# Mutating a minibinder against a ChsH2 zinc ribbon protein

The binder covers a largely nonpolar surface of strands and adjoining loops on its target, a ChsH2 rubredoxin-like zinc ribbon domain-containing protein from Sphingomonadaceae.

Target sequence: MTGGDALLQRCRTCGTALYPRREICSRCLSGDLADLDVAGIPATMIALTTLHITHEPSLRPLLPLRIGTAVLADGLKLIAYAAPAVATGDAVLLSVVADPDGMPVMIAAGRPIAATGLADALNEGEEG

Starting 63-residue binder: MSEEDKELQKQGIFYLLMEMQKRGYRISRKELRRRFRNYMKENGKEELAEMFFQEFLKQFFGN

Backbone model:
């Protein structure tokens, strides 16, 4: 268990991933939803941008930052930071980490990320 | 497009992604567009807001 609520849910009836949190599955209308609190959710990285300057003081020490969107197999699009080796078009694994303010965010990497914070996660995402 | 405009576009993309994350994706496209227009106005480039917003949707969400 992380120290916060899981970002994602999965419908136990139809298997679709859900975000944001819901009471009823948006695909099959089942109320049987489970938190999806596992590292390494498969996705494809579809867009990235690199930031060299930010107005967010808590993120400034982490520049340059790479952030974009990834898509799950069922079409759900999620915002994620990208580990250094990730490129647009890559198959990636999404993990949940805490940004410097403690907000849950996702990071995309070639492997599941064990680190709990964004700064450590960006370093862990390098193979080696 | 000038280098200044290119940099503002990247900052705008980051602003939009962060606004969406802060709200758990519970922000309407209309409200996000309104907030982005104000952000661009504060940066002196309101006239570029609609173009940047549409390119953001296309690039990052496939719209």
């Amino acid at each position: 268990m992380t120290g916060g609520d899981a970002l994602l849910q999965r419908c136990r009836t139809c298997g679709t991933a859900l975000y944001p949190r819901r009471e009823i599955c948006s695909r099959c209308l089942s109320g049987d939803l489970a938190d999806l609190d596992v590292a390494g959710i498969p996705a494809t990285m579809i867009a990235l941008t690199t930031l060299h300057i930010t107005h967010e003081p808590s993120l400034r020490p982490l520049l340059p930052l790479r952030i974009g969107t990834a898509v799950l197999a069922d079409g759900l699009k999620l915002i994620a930071y990208a580990a250094p080796a990730v490129a647009t078009g890559d198959a990636v694994l999404l993990s949940v980490v805490a940004d410097p303010d403690g907000m849950p965010v996702m990071i995309a990497a070639g492997r599941p990320i064990a680190a709990t914070g964004l700064a450590d996660a960006l370093n862990e995402g390098e193979e080696g | 497009m000038s280098e200044e405009d290119k940099e503002l576009q990247k900052q705008g993309i980051f602003y939009l992604l962060m606004e969406m994350q802060k709200r758990g994706y519970r922000i309407s496209r209309k409200e996000l567009r309104r907030r982005f227009r104000n952000y661009m106005k504060e940066n002196g480039k309101e006239e570029l807001a609609e173009m940047f917003f549409q390119e953001f949707l296309k690039q990052f969400f496939g719209n």

All structures and binding changes here are computed, and none is measured. Each design mutates the template, meaning the best binder so far.

## Lysine 10 to tyrosine, arginine 26 to tyrosine, phenylalanine 61 to methionine

Problem: Binder Lys10 grazes the target, Arg26 contacts target Pro20 and Arg21, and Phe61 meets target Thr69 and Lys77. Could these mutations cost some grip?

Solution: Yes, the predicted grip loosens. The binder sits differently: Tyr10 meets target Thr49, Gly68 and Ile79, while Tyr26 and Met61 make little contact. No single mutation can be blamed.

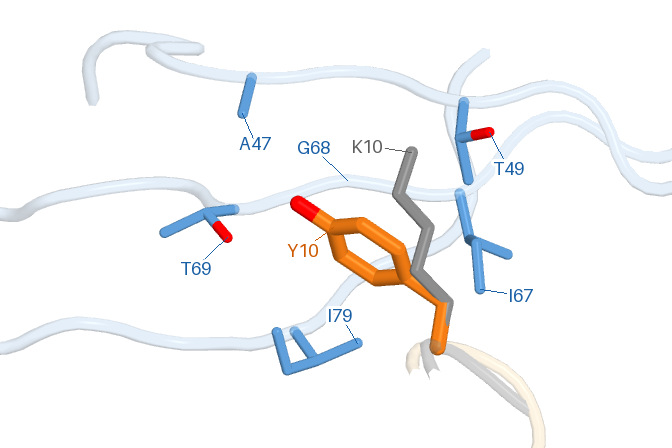
Lysine 10 to tyrosine near target Thr49 and Ile79, poses overlaid, with the old side chain gray, the new orange and target residues blue. Each close-up shows one of several predicted models, with close polar atoms joined by dashes; the description keeps to bonds found in a majority of the models.

## Phenylalanine 14 to alanine

Problem: Binder Phe14 rests against target Leu51, Leu59 and Ile67. Does alanine weaken or strengthen binding?

Solution: It greatly weakens predicted binding. Ala14 reaches only target Leu51, and other contacts rearrange. This template probably depends on the ring's nonpolar coverage.

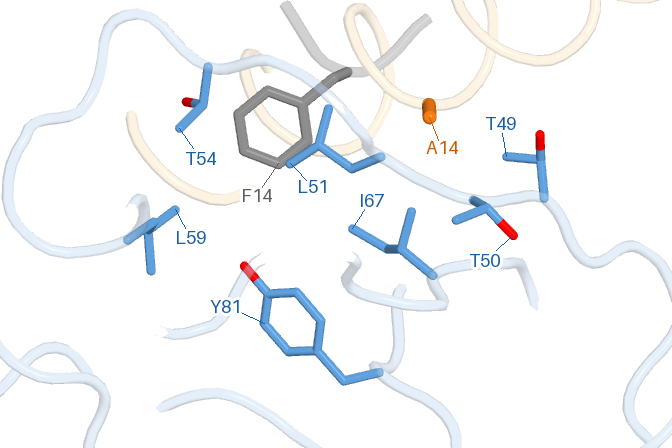
Phenylalanine 14 to alanine, with target Leu51, Leu59 and Ile67.

## Glutamine 21 to methionine

Problem: Binder Gln21 lies against target Ile79. How is binding affected by methionine?

Solution: Very negatively, in the prediction. The binder cannot be placed reliably, so contacts offer no explanation.

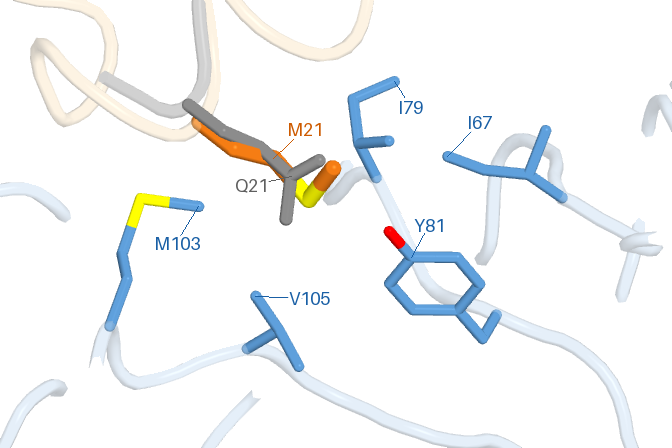
Glutamine 21 to methionine, near target Ile79 and Val105.

## Glutamine 9 to methionine, glutamine 11 to glutamate, phenylalanine 36 to leucine

Problem: Of these binder residues, only Gln11 makes steady contact, hydrogen-bonding to target Ile53's backbone. Is this design an upgrade?

Solution: No, it is a large predicted downgrade. The binder shifts, Glu11 meets target Thr50 and Leu51, and binder Phe14 leaves target Leu51 and Leu59. That displacement may explain the loss.

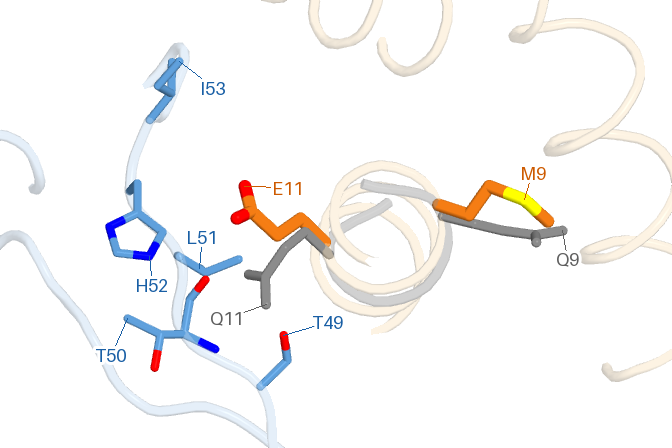
Glutamine 11 to glutamate and glutamine 9 to methionine, poses overlaid, with target Leu51 and Ile53.

## Glycine 24 to glutamate

Problem: Gly24, in a binder loop, brushes target Tyr19 and Pro20. Would the glutamate variant bind less well than the template?

Solution: No, it is expected to bind better, and it becomes the template. Glu24 touches just as lightly, so contacts do not explain the gain.

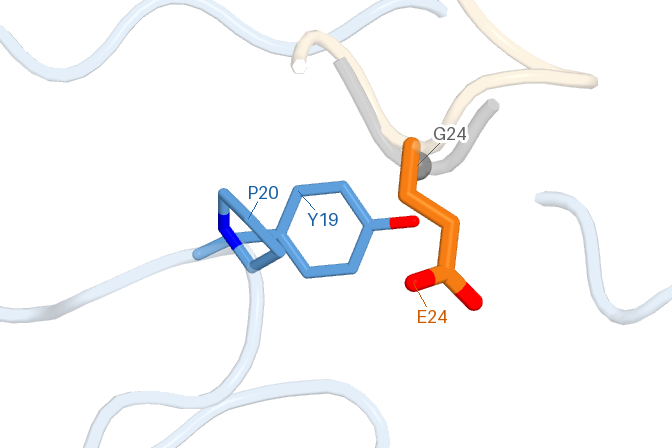
Glycine 24 to glutamate, beside target Tyr19 and Pro20.

## Lysine 22 to arginine

Problem: Binder Lys22 forms a salt bridge with target Glu56. Could arginine cost some grip?

Solution: Yes, the modelled grip loosens sharply, and the binder's placement is uncertain. Both residues are positive, so side-chain shape may matter.

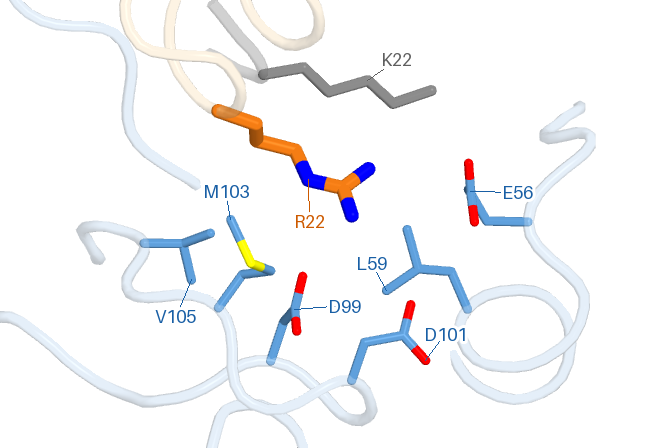
Lysine 22 to arginine, with target Glu56 and Asp101.

## Leucine 17 to methionine, glutamine 21 to valine, glutamate 24 to phenylalanine

Problem: Binder Leu17 and Gln21 together cover target Ile67, Ile79 and Val105, while Glu24 hardly makes contact. Do these mutations weaken or strengthen binding?

Solution: They weaken computed binding severely. No dependable structure emerges to show which is responsible.

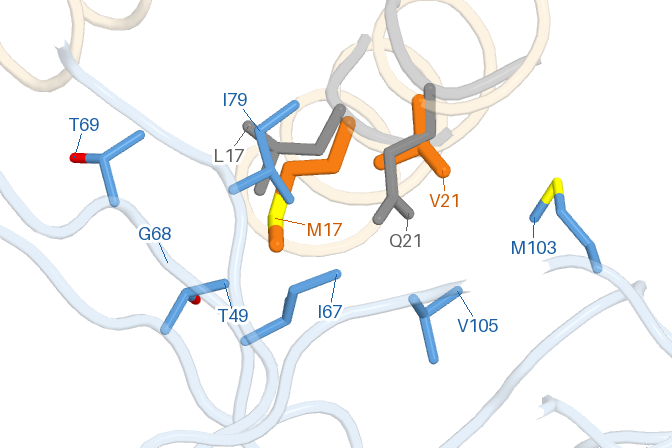
Glutamine 21 to valine and leucine 17 to methionine, overlaid on the earlier pose near target Ile67 and Ile79.

## Tyrosine 25 to isoleucine

Problem: Binder loop residue Tyr25 nestles against target Tyr19, Leu78 and Ile79, hydrogen-bonding to the last one's backbone. How does isoleucine affect binding?

Solution: Very negatively, by prediction, with no trustworthy placement. Isoleucine lacks both ring and hydroxyl, a likely cause.

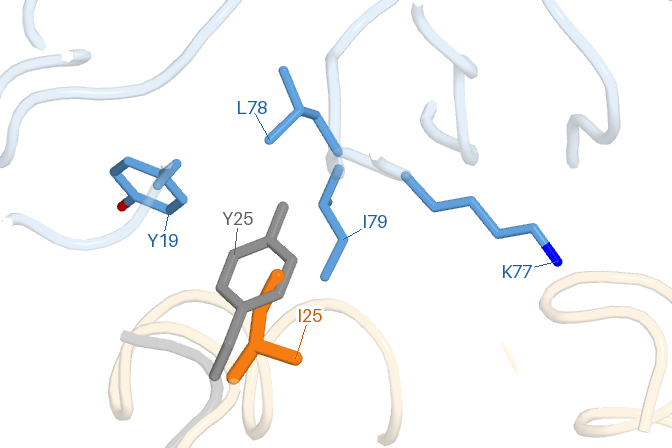
Tyrosine 25 to isoleucine, with target Tyr19, Leu78 and Ile79.

## Glutamine 9 to tyrosine

Problem: Gln9, in the binder's first helix, has no lasting target contact. Is tyrosine an upgrade?

Solution: No, it is a steep computed downgrade. Tyr9 also stays clear. Binder Phe14 loses contact with target Glu56, but that hardly explains so large a drop.

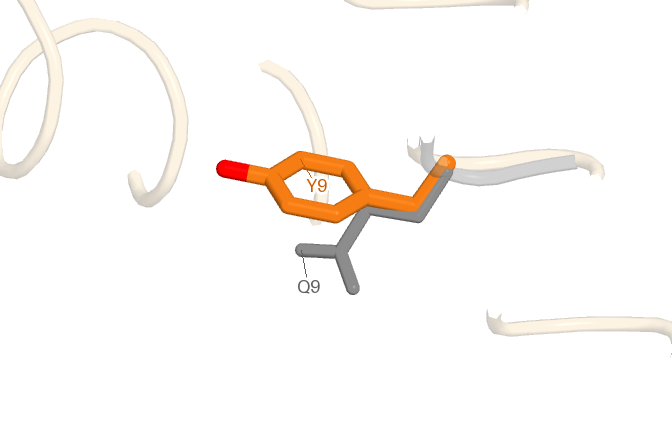
Glutamine 9 to tyrosine, with no target residue near enough to draw.

## Tyrosine 25 to tryptophan

Problem: Binder Tyr25 combines packing with a hydrogen bond to target Ile79. Would the tryptophan variant bind less well?

Solution: Yes, far less well in the model, which finds no convincing arrangement. Being aromatic is apparently not enough here.

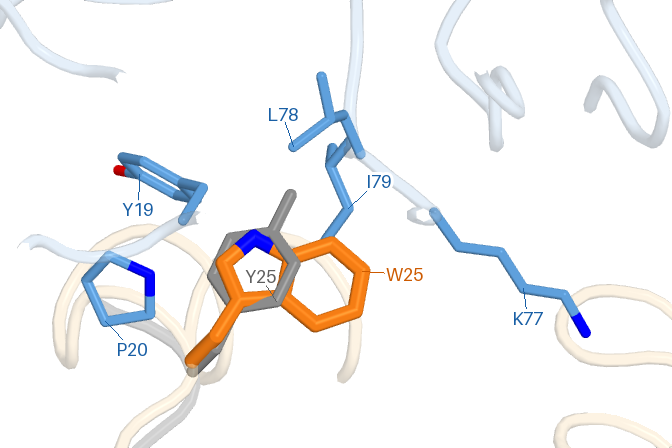
Tyrosine 25 to tryptophan, near target Tyr19 and Ile79.

## Methionine 20 to valine, tyrosine 25 to phenylalanine, phenylalanine 60 to asparagine

Problem: Binder Met20 skims target Ile79, to which Tyr25 hydrogen-bonds. Binder Phe60, in the third helix, covers target Ala47 through Thr49, Gly68 and Thr69. Could these mutations cost grip?

Solution: Yes, the predicted grip loosens. In a new orientation, Phe25 meets target Tyr19 and Pro20, while Val20 and Asn60 disengage. Losing the hydroxyl at 25 and the ring at 60 may both contribute.

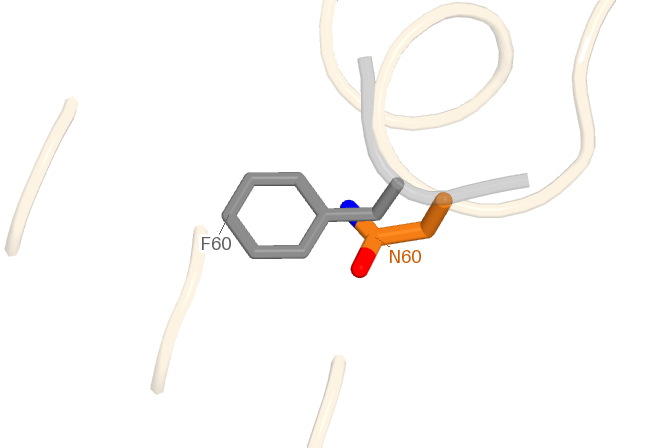
Phenylalanine 60 to asparagine, poses overlaid, with no target residue near enough to draw.

## Lysine 10 to aspartate

Problem: Binder Lys10 only grazes target Thr49, Thr50 and Leu51. Does aspartate weaken or strengthen binding?

Solution: It strengthens predicted binding and joins the template. Asp10 hydrogen-bonds to target Thr49, suggesting that a short acceptor suits this strand. The gain comes despite lost bonds to target Ile53 and Glu56.

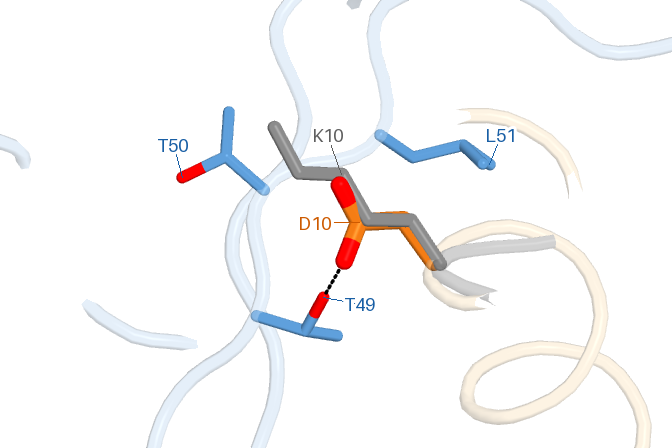
Lysine 10 to aspartate, beside target Thr49, Thr50 and Leu51.

## Glutamine 11 to asparagine, phenylalanine 14 to alanine, glutamine 59 to glutamate

Problem: Binder Gln11 now touches target Leu51, Phe14 covers target Leu51, Leu59, Leu65 and Ile67, and Gln59 brushes target Ile46 and Ala47. How do these mutations affect binding?

Solution: Positively, in the model, and all three enter the template. Binder Asn11 and Asp10 hydrogen-bond to target His52, and binder Glu7 leans on it. Ala14 keeps only target Leu51, and Glu59 stays peripheral. The new polar network may offset the missing ring, whose removal alone hurts an earlier template, but no mutation can take sole credit.

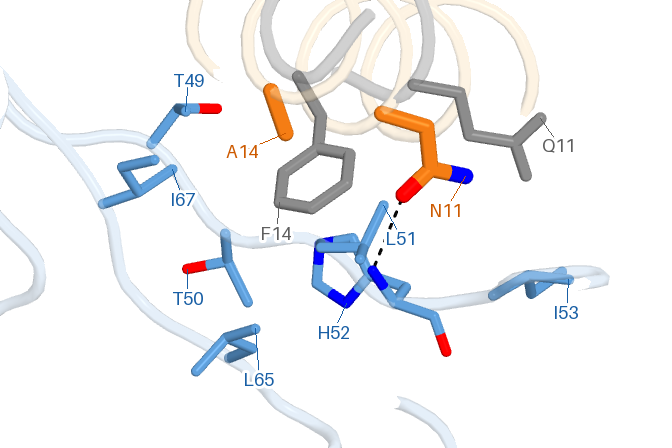
Phenylalanine 14 to alanine and glutamine 11 to asparagine, with target Leu51 and His52.

## Tyrosine 25 to tryptophan, phenylalanine 60 to isoleucine, phenylalanine 61 to histidine

Problem: Binder Tyr25 and Phe61 together cover target Lys77 through Ile79, and Phe60 lies across the strands around target Thr69. Is this design an upgrade?

Solution: No, it is a major predicted downgrade. Trp25 still packs but lacks the hydrogen bond, Ile60 makes only a backbone hydrogen bond to target Lys77, and His61 scarcely touches. Reduced strand coverage probably contributes.

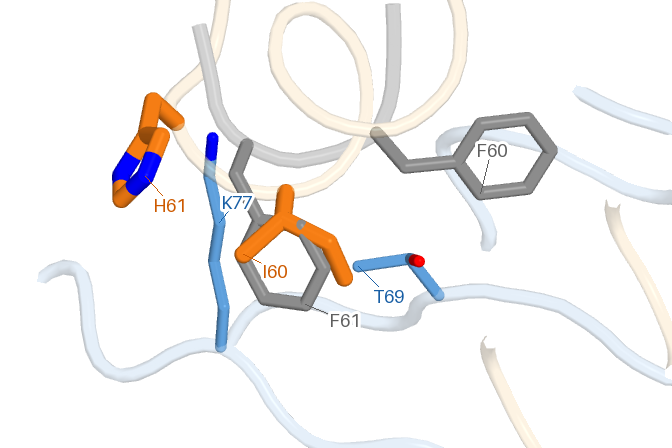
Phenylalanine 60 to isoleucine and phenylalanine 61 to histidine, poses overlaid, with target Thr69 and Lys77.

## Alanine 14 to phenylalanine, methionine 18 to isoleucine, phenylalanine 60 to histidine

Problem: Binder Ala14 and Met18 touch target Leu51, and Phe60 spans the target's strands. Would this variant bind less well?

Solution: Yes, it is expected to bind far less well. Its position is unresolved, leaving the cause open, but restoring Phe14 does not rescue the combination.

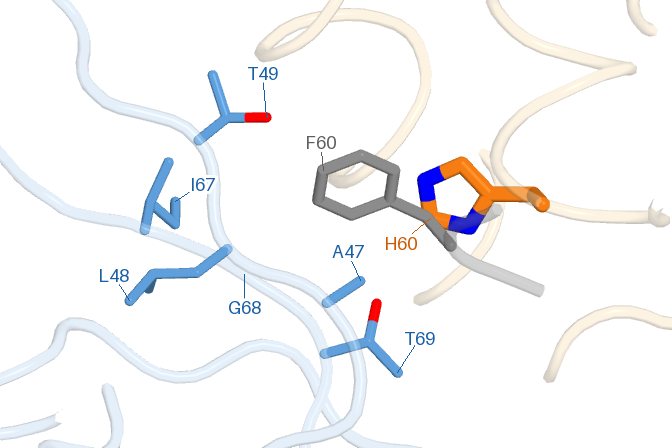
Phenylalanine 60 to histidine, near target Ala47, Thr49 and Thr69.

## Isoleucine 13 to serine

Problem: Binder Ile13 rests on target Thr49. Could serine cost some grip?

Solution: No, the computed grip stays about the same, and the template is unchanged. Ser13 keeps that contact, so bulk seems unnecessary.

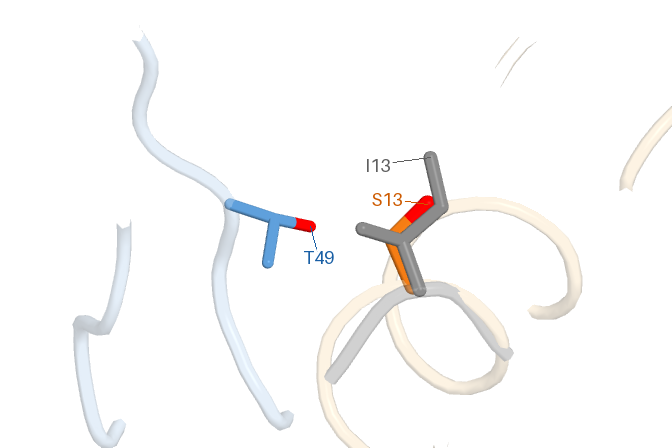
Isoleucine 13 to serine, beside target Thr49.

## Glutamine 21 to aspartate

Problem: Binder Gln21 now hydrogen-bonds to target Tyr19 and touches target Met103. Does aspartate weaken or strengthen binding?

Solution: Neither; predicted binding is roughly steady, and the template keeps glutamine. Asp21 settles against target Ile79 and binder Glu24 against target Tyr19, perhaps compensating for the lost contacts.

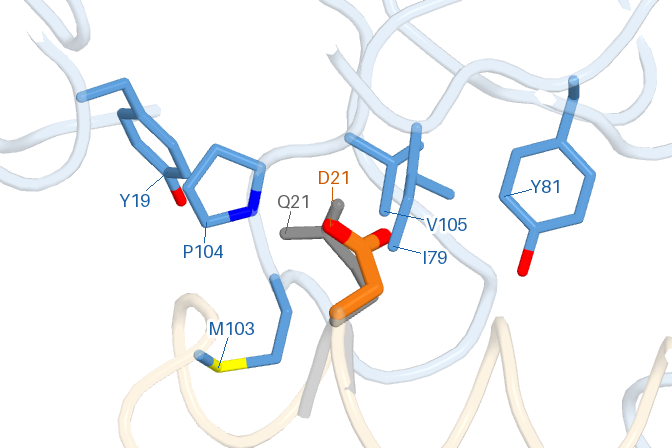
Glutamine 21 to aspartate, with target Tyr19, Ile79 and Met103.

## What this target wants

The best design carries lysine 10 to aspartate, glutamine 11 to asparagine, phenylalanine 14 to alanine, glycine 24 to glutamate and glutamine 59 to glutamate. Its interface is confidently modelled, and it is predicted to bind far better than the start.

Final sequence: MSEEDKELQDNGIAYLLMEMQKREYRISRKELRRRFRNYMKENGKEELAEMFFQEFLKEFFGN

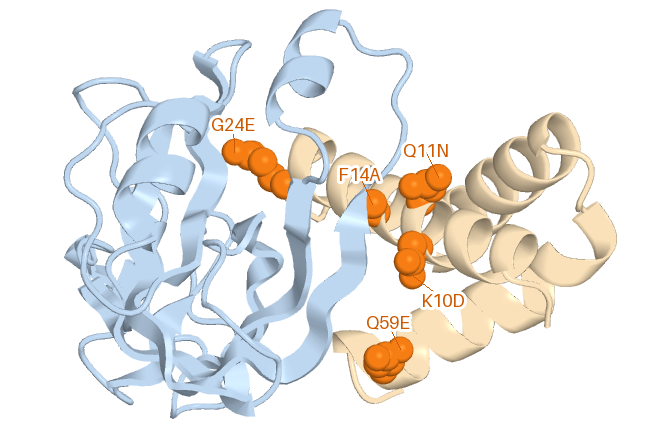
The final complex, with the target pale blue, the binder pale orange and mutated side chains as orange spheres.

The predictions favor a binder that covers the target's strands with nonpolar Leu17, Phe60 and Phe61, and keeps Tyr25 for both packing and hydrogen bonding. Around that core they favor short polar residues, Asp10 and Asn11, facing target Thr49 and His52, along with glutamate at binder position 24. Binder Lys22 pairs with target Glu56, and binder Arg26 bonds to target Arg21's backbone. Binder position 13 tolerates serine, and 21 tolerates aspartate.

The predictions disfavor replacing Tyr25, every tested combination that removes Phe60 or Phe61, and the binder residues Tyr9, Met21 and Arg22. Alanine at 14 is favored only alongside other mutations, so that position is best judged together with its neighbors.